Designing a minibinder for a loop site on an Mth938-like protein

This site posed a problem of mixed chemistry. On the target, an Mth938-like domain-containing protein from the Terrabacteria group, loops placed charged side chains and exposed backbone beside a tryptophan, a histidine and a cysteine. A binder had to cover the nonpolar patches while giving partners to any polar groups it shielded from water. All structures and binding effects here were computed estimates, which only experiments could confirm.

Target sequence: MFDDPKGPIEHYSWGKFIILGEEHSEEGDSRIGKGKDIRLTGDKVRRWKARKGHVLNISMVDKVIDRNIKILVIGNGANGALTVPEEVVNYLLENGFEKVIVERTPEACRRYNKLYHAGEQVALLAHGTC

Starting binder, 94 residues: GLEAAAQALLFGLMEQVYQDALKSGSFNFSDDDMNKLKEDFKKELEKAGMSGEEVVKLVDYQKLLAEFYRKYPNITDDQFDKTTDIAVFVAANA

In the starting model, the binder's fifth helix supplied most of the interface, including salt bridges from Asp81, Lys82 and Asp85 to the target's Arg51, Asp29 and Lys36, respectively. The fourth helix and a loop added further contacts. Each round made substitutions in the best design so far and was compared with it.

Round 1 put leucine in place of the binder's Asp85, and predicted affinity was much lower. The aspartate had paired with the target's Lys36 and hydrogen-bonded to its Thr129. Leucine is similar in size but can do neither, which probably explains why the variant had no reliable binding pose.

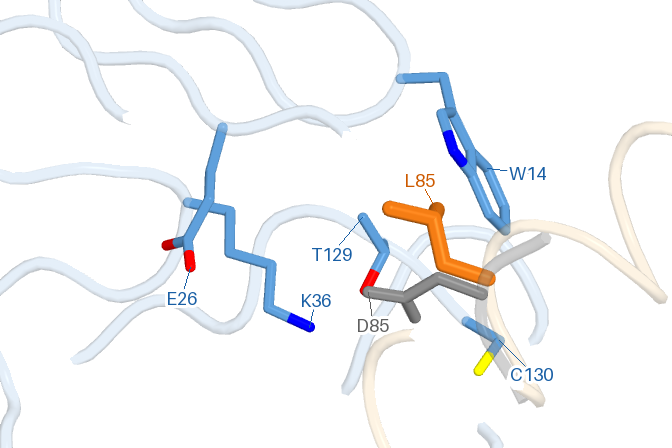
Leucine in place of Asp85, overlaid on the earlier pose near target Trp14, Lys36 and Thr129, with the old side chain gray, the new one orange and target residues blue. Only one of the repeated predictions is pictured each time, with dashes for its possible hydrogen bonds; the discussion ignores those that don't recur across predictions.

Round 2 combined lysine in place of Leu65, histidine in place of Asp77 and glutamate in place of Asp85, a set predicted to be strongly deleterious. Leu65 had rested against the target's His54, and Asp77 against its Lys52. Glutamate preserved the charge at 85 but lengthened its reach, while lysine brought charge to a nonpolar contact. The complex could not be modelled with confidence, and any of the three could have been responsible.

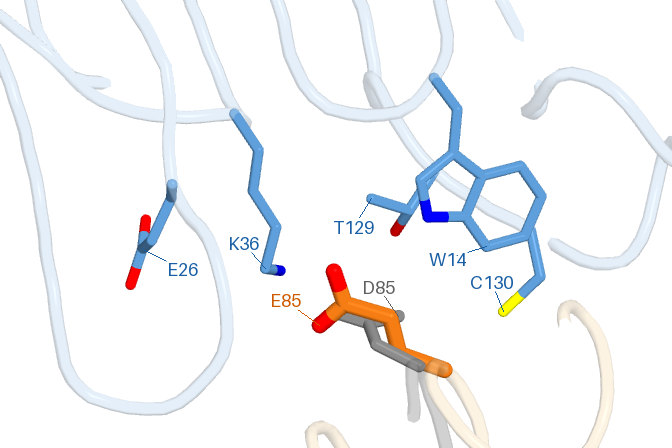
Glutamate in place of Asp85, with target Trp14, Lys36 and Thr129.

With serine in place of Phe27 and arginine in place of Tyr61, round 3 gave far lower predicted affinity. The binder's Phe27 had hydrogen-bonded to target Asp29 through its backbone, which serine could in principle also do. Tyr61, on the fourth helix, had lain against target Ala81, a poor partner for a charged arginine. That made arginine a plausible culprit, but it was not tested alone and no dependable pose emerged.

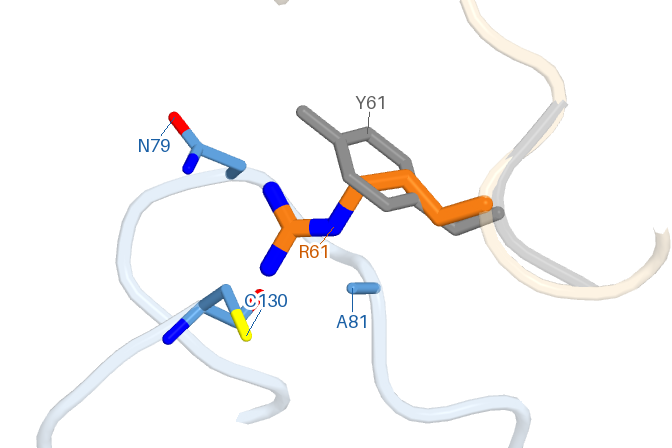
Arginine in place of Tyr61, overlaid on the earlier pose beside target Asn79, Ala81 and Cys130.

Round 4 tried aspartate in place of Asn28, lysine in place of Met34 and leucine in place of Val56, together predicted to be neutral. In the binder's loop, Asp28 kept the hydrogen bond to the backbone of target Asp29 but brought like charges together. Lys34, on the second helix, gained a salt bridge to target Glu27, and residue 56 still only grazed target Asn79. These effects may have cancelled or simply been small, and the substitutions were not kept.

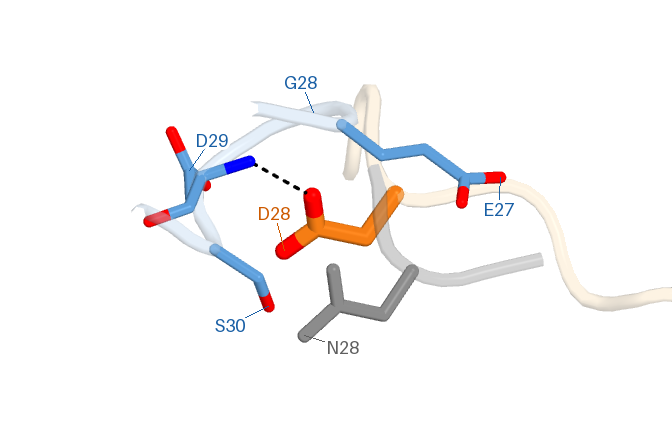
Aspartate in place of Asn28, beside target Glu27, Gly28, Asp29 and Ser30.

In round 5, tryptophan in place of Asp81 and asparagine in place of Asp85 lowered predicted affinity sharply. The pair removed the negative charges facing the target's Arg51 and Lys36, and added a bulky ring. Losing those salt bridges was a likely cause, though the pose was too uncertain to inspect.

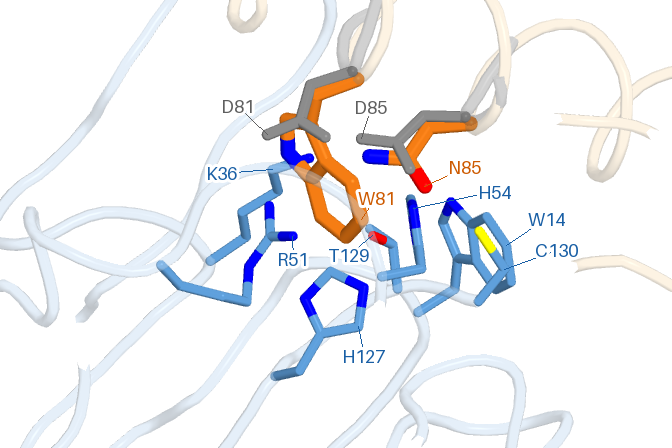
Tryptophan in place of Asp81 and asparagine in place of Asp85, overlaid on the earlier pose near target Lys36, Arg51 and His54.

Tryptophan in place of Phe27, in round 6, left predicted affinity about the same. The backbone hydrogen bond to target Asp29 disappeared, and the larger ring found no lasting contact. This suggested that the bond contributed little, and the starting design stayed.

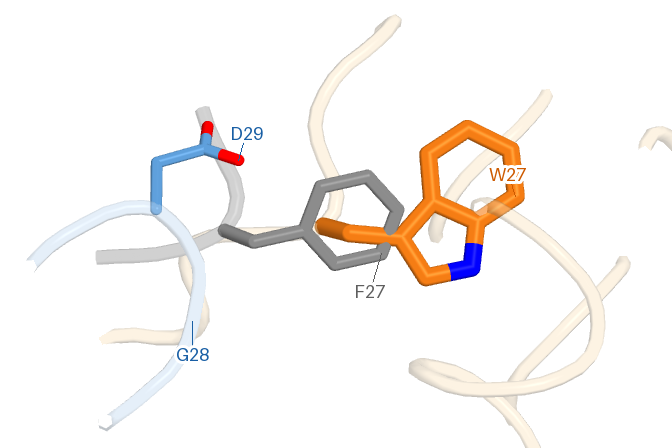
Tryptophan in place of Phe27, with target Gly28 and Asp29.

Round 7 paired leucine in place of Gln62 with histidine in place of Asp85, and was predicted to be highly deleterious. Gln62, on the binder's fourth helix, had only brushed target Thr83. Histidine offered target Lys36 a bulkier, mostly uncharged partner. No credible pose was found, and the two effects could not be separated.

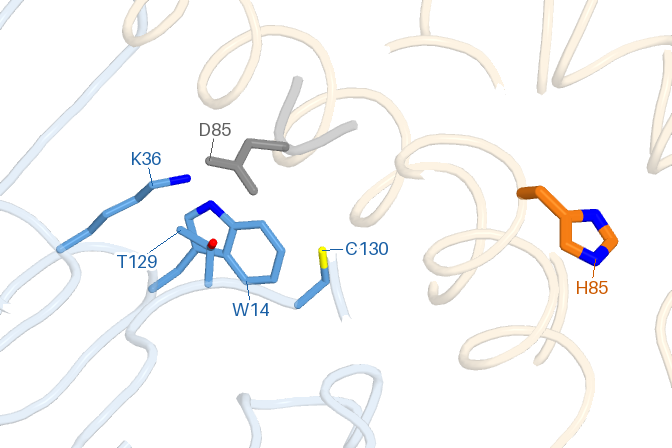
Histidine in place of Asp85, overlaid on the earlier pose near target Trp14, Lys36 and Thr129.

Round 8 tested leucine in place of Gln62 alone, and predicted affinity was again much lower, with no well-defined pose. The glutamine's slight contact with target Thr83 did not explain so large a loss. The result did mean that the preceding round could not be blamed on histidine alone.

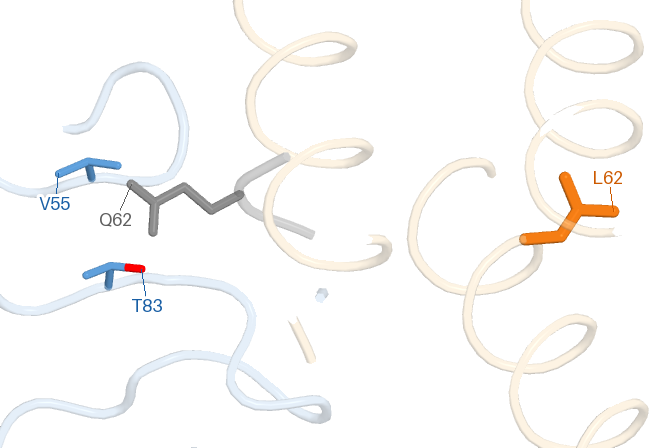
Leucine in place of Gln62, overlaid on the earlier pose beside target Val55 and Thr83.

For round 9, histidine in place of Lys82 and glycine in place of Asp85 gave a large drop in predicted affinity. His82 hydrogen-bonded to the backbone of target Gly28 but lost the salt bridge to Asp29. Gly85 gave up the bonds to target Lys36 and Thr129, leaving only a glancing contact with Trp14, and glycine also tends to weaken helices. The binder's Asp81 picked up Lys36 and its Gln62 reached the backbone of target Gly80, while Val88 lost target Cys130. The replacement bonds apparently did not make up for the losses.

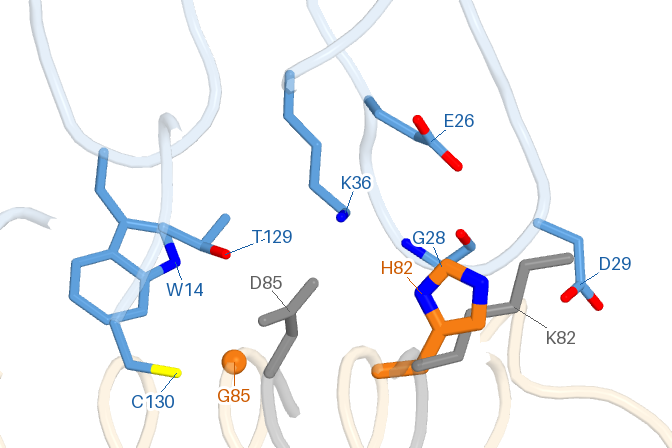
Histidine in place of Lys82 and glycine in place of Asp85, with target Trp14, Gly28, Asp29, Lys36 and Thr129.

Round 10 introduced aspartate in place of Lys57 and threonine in place of Val88, and predicted affinity was higher. Residue 57, on the third helix, had no persistent target contact before or after. Threonine, shaped much like valine, still sat against target Trp14 and Cys130. The changes appeared elsewhere: the binder's Tyr61 reached target Cys130, and Gln62 met Ala81 and hydrogen-bonded to the Gly80 backbone, while Lys82 lost its salt bridge. A closer fit of the fourth helix may have helped, but neither substitution could be credited individually. Both were carried forward.

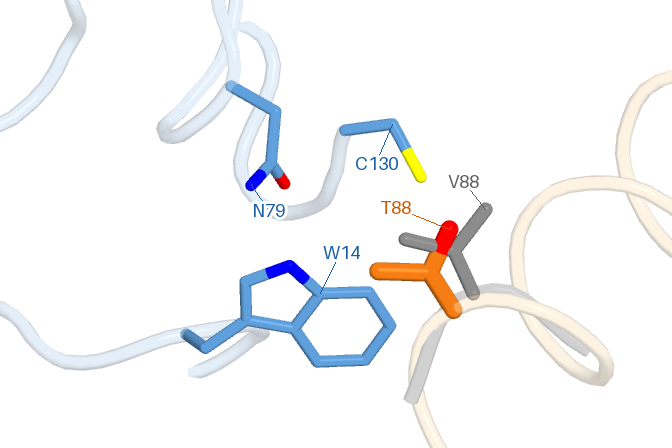
Threonine in place of Val88, with target Trp14, Asn79 and Cys130.

Leucine in place of Tyr61 was predicted to be beneficial in round 11. The smaller side chain kept contact with target Asn79 and Ala81 but let go of Cys130. The binder's Gln62 now reached target Leu82, Leu65 reached Ala81, and Asp78 formed a salt bridge with Lys52, although Thr88 lost Trp14. A compact nonpolar residue plausibly let the helix settle against this loop, which would also fit the earlier result with long, charged arginine. This became the best design so far.

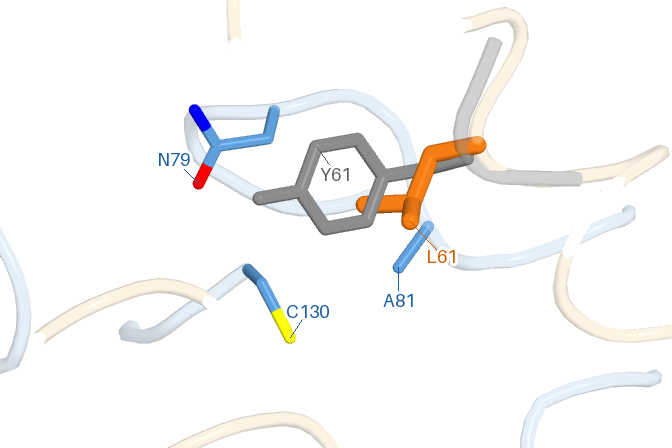
Leucine in place of Tyr61, with target Asn79, Ala81 and Cys130.

Round 12 used glutamine in place of Asp77, phenylalanine in place of Thr88 and leucine in place of Phe89, and predicted affinity was lower. Phe88 spread across target Trp14, Asn79 and Cys130, and Leu89 touched Trp14 and Glu27. The binder's loop also regained hydrogen bonds to target Asp29. However, Gln77 loosened against target Lys52 and Gly53, and Gln62 lost contact with Leu82 and Thr83, including its hydrogen bond to the Leu82 backbone. The large ring at 88 may have propped the fourth helix away, though it was not tested separately. The set was dropped.

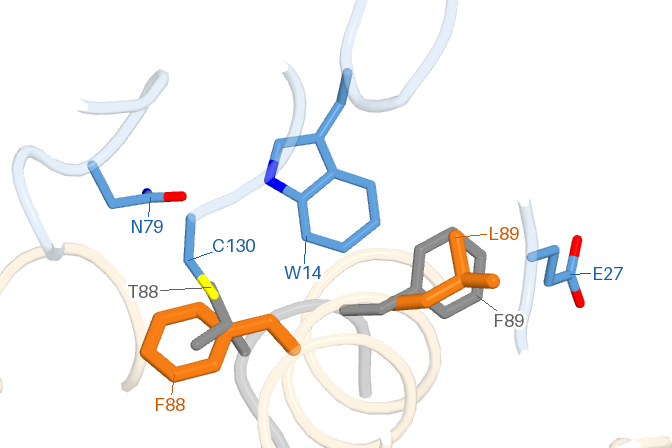
Phenylalanine in place of Thr88 and leucine in place of Phe89, with target Trp14, Glu27, Asn79 and Cys130.

Round 13 brought aspartate in place of Gln62, isoleucine in place of Phe80 and glutamate in place of Asp85, predicted to be severely deleterious. By now Gln62 hydrogen-bonded to target Thr83 and the backbone of Gly80 and Leu82, a network that the shorter aspartate, lacking a donor, was unlikely to reproduce. Phe80, on the fifth helix, had leaned on target His54, and Asp85 still held Lys36 and Thr129. With all three disturbed and no trustworthy pose, the cause stayed unresolved.

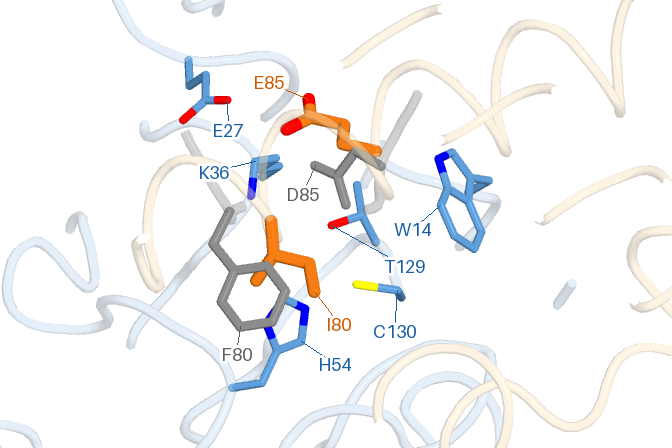
Glutamate in place of Asp85 and isoleucine in place of Phe80, with target Trp14, Lys36, His54 and Thr129.

Glutamate in place of Phe80, alone in round 14, made predicted affinity much lower. It exchanged the ring against target His54 for a charged group, and the binding pose became uncertain. Within this design, the new charge may have been unable to compensate for the lost packing.

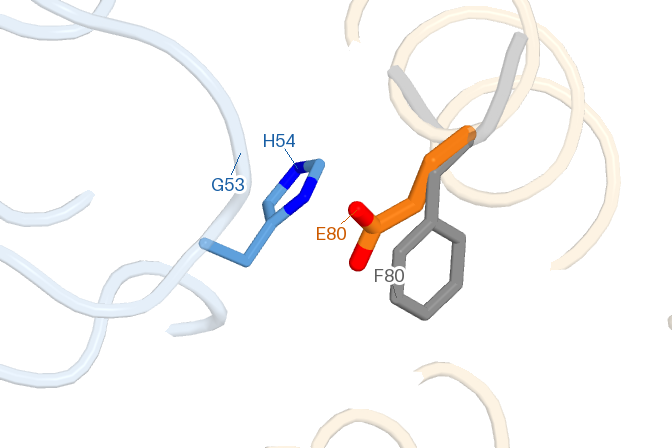
Glutamate in place of Phe80, with target Gly53 and His54.

Round 15 isolated asparagine in place of Asp85, and predicted affinity fell steeply. Asparagine nearly matches aspartate in shape and can hydrogen-bond, yet no convincing pose remained. It even removed a like charge near target Glu27, so the result pointed to the salt bridge with Lys36 as the more important interaction.

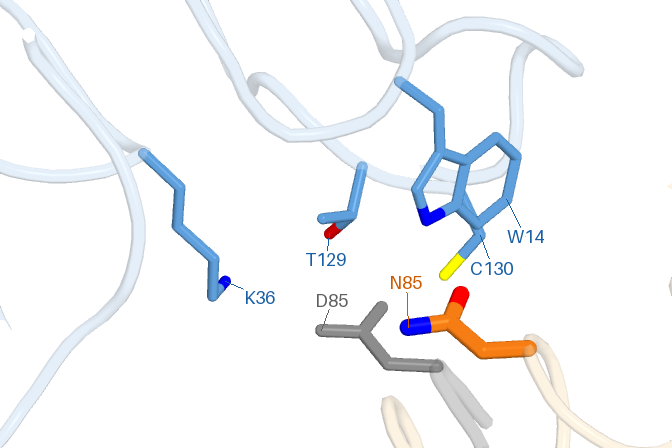
Asparagine in place of Asp85, with target Trp14, Lys36 and Thr129.

Round 16 combined glutamate in place of Phe80, valine in place of Thr84 and valine in place of Thr88, and was predicted to be beneficial. Glu80 now hydrogen-bonded to target His54. Val84 kept target Cys130 but left His54, and Val88 regained Trp14 alongside Cys130, while Leu65 lost Ala81. Since the same glutamate had been deleterious alone, its effect depended on one or both valines. Their nonpolar surfaces may have seated the helix so that the glutamate could reach its partner. All three were kept.

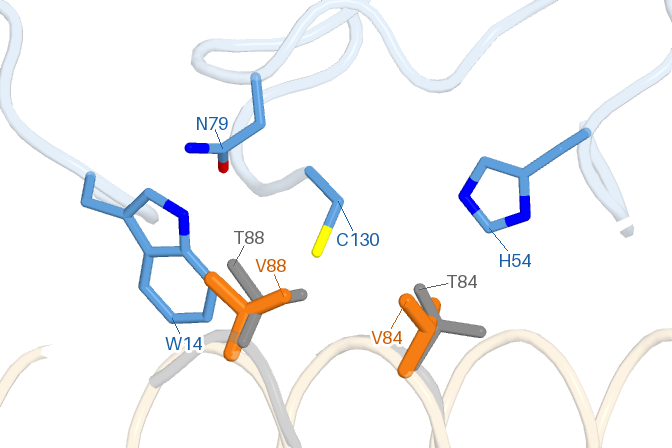
Valine in place of Thr84 and of Thr88, with target Trp14, His54, Asn79 and Cys130.

That design was the best overall, with a confidently modelled interface and much higher predicted affinity than the start. It carried Asp57, Leu61, Glu80 and Val84, with position 88 back at its original valine.

Final binder: GLEAAAQALLFGLMEQVYQDALKSGSFNFSDDDMNKLKEDFKKELEKAGMSGEEVVDLVDLQKLLAEFYRKYPNITDDQEDKTVDIAVFVAANA

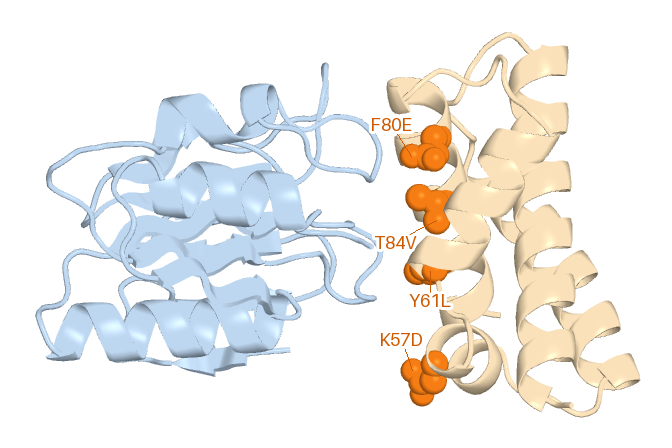
The final complex, with the target pale blue, the binder pale orange and side chains differing from the start as orange spheres.

The predictions favored a fifth helix with short acidic side chains facing the target's positive charges: Asp81 toward Arg51 and, above all, Asp85 toward Lys36 and Thr129. Every variant that replaced Asp85 fared much worse, although only leucine and asparagine were tested alone. Against the target's Cys130 and Trp14, the preferred combination was compact valines at binder positions 84 and 88, with Phe89 retained. Glutamate at 80 suited target His54 only in the company of those valines.

On the binder's fourth helix, the predictions favored leucine at 61 against target Asn79 and Ala81, and glutamine at 62 to hydrogen-bond along the loop from Gly80 to Thr83, with Leu65 retained against His54. They argued against removing the charge at 85 or the amide at 62 and, more tentatively, against arginine at 61 or a large ring at 88.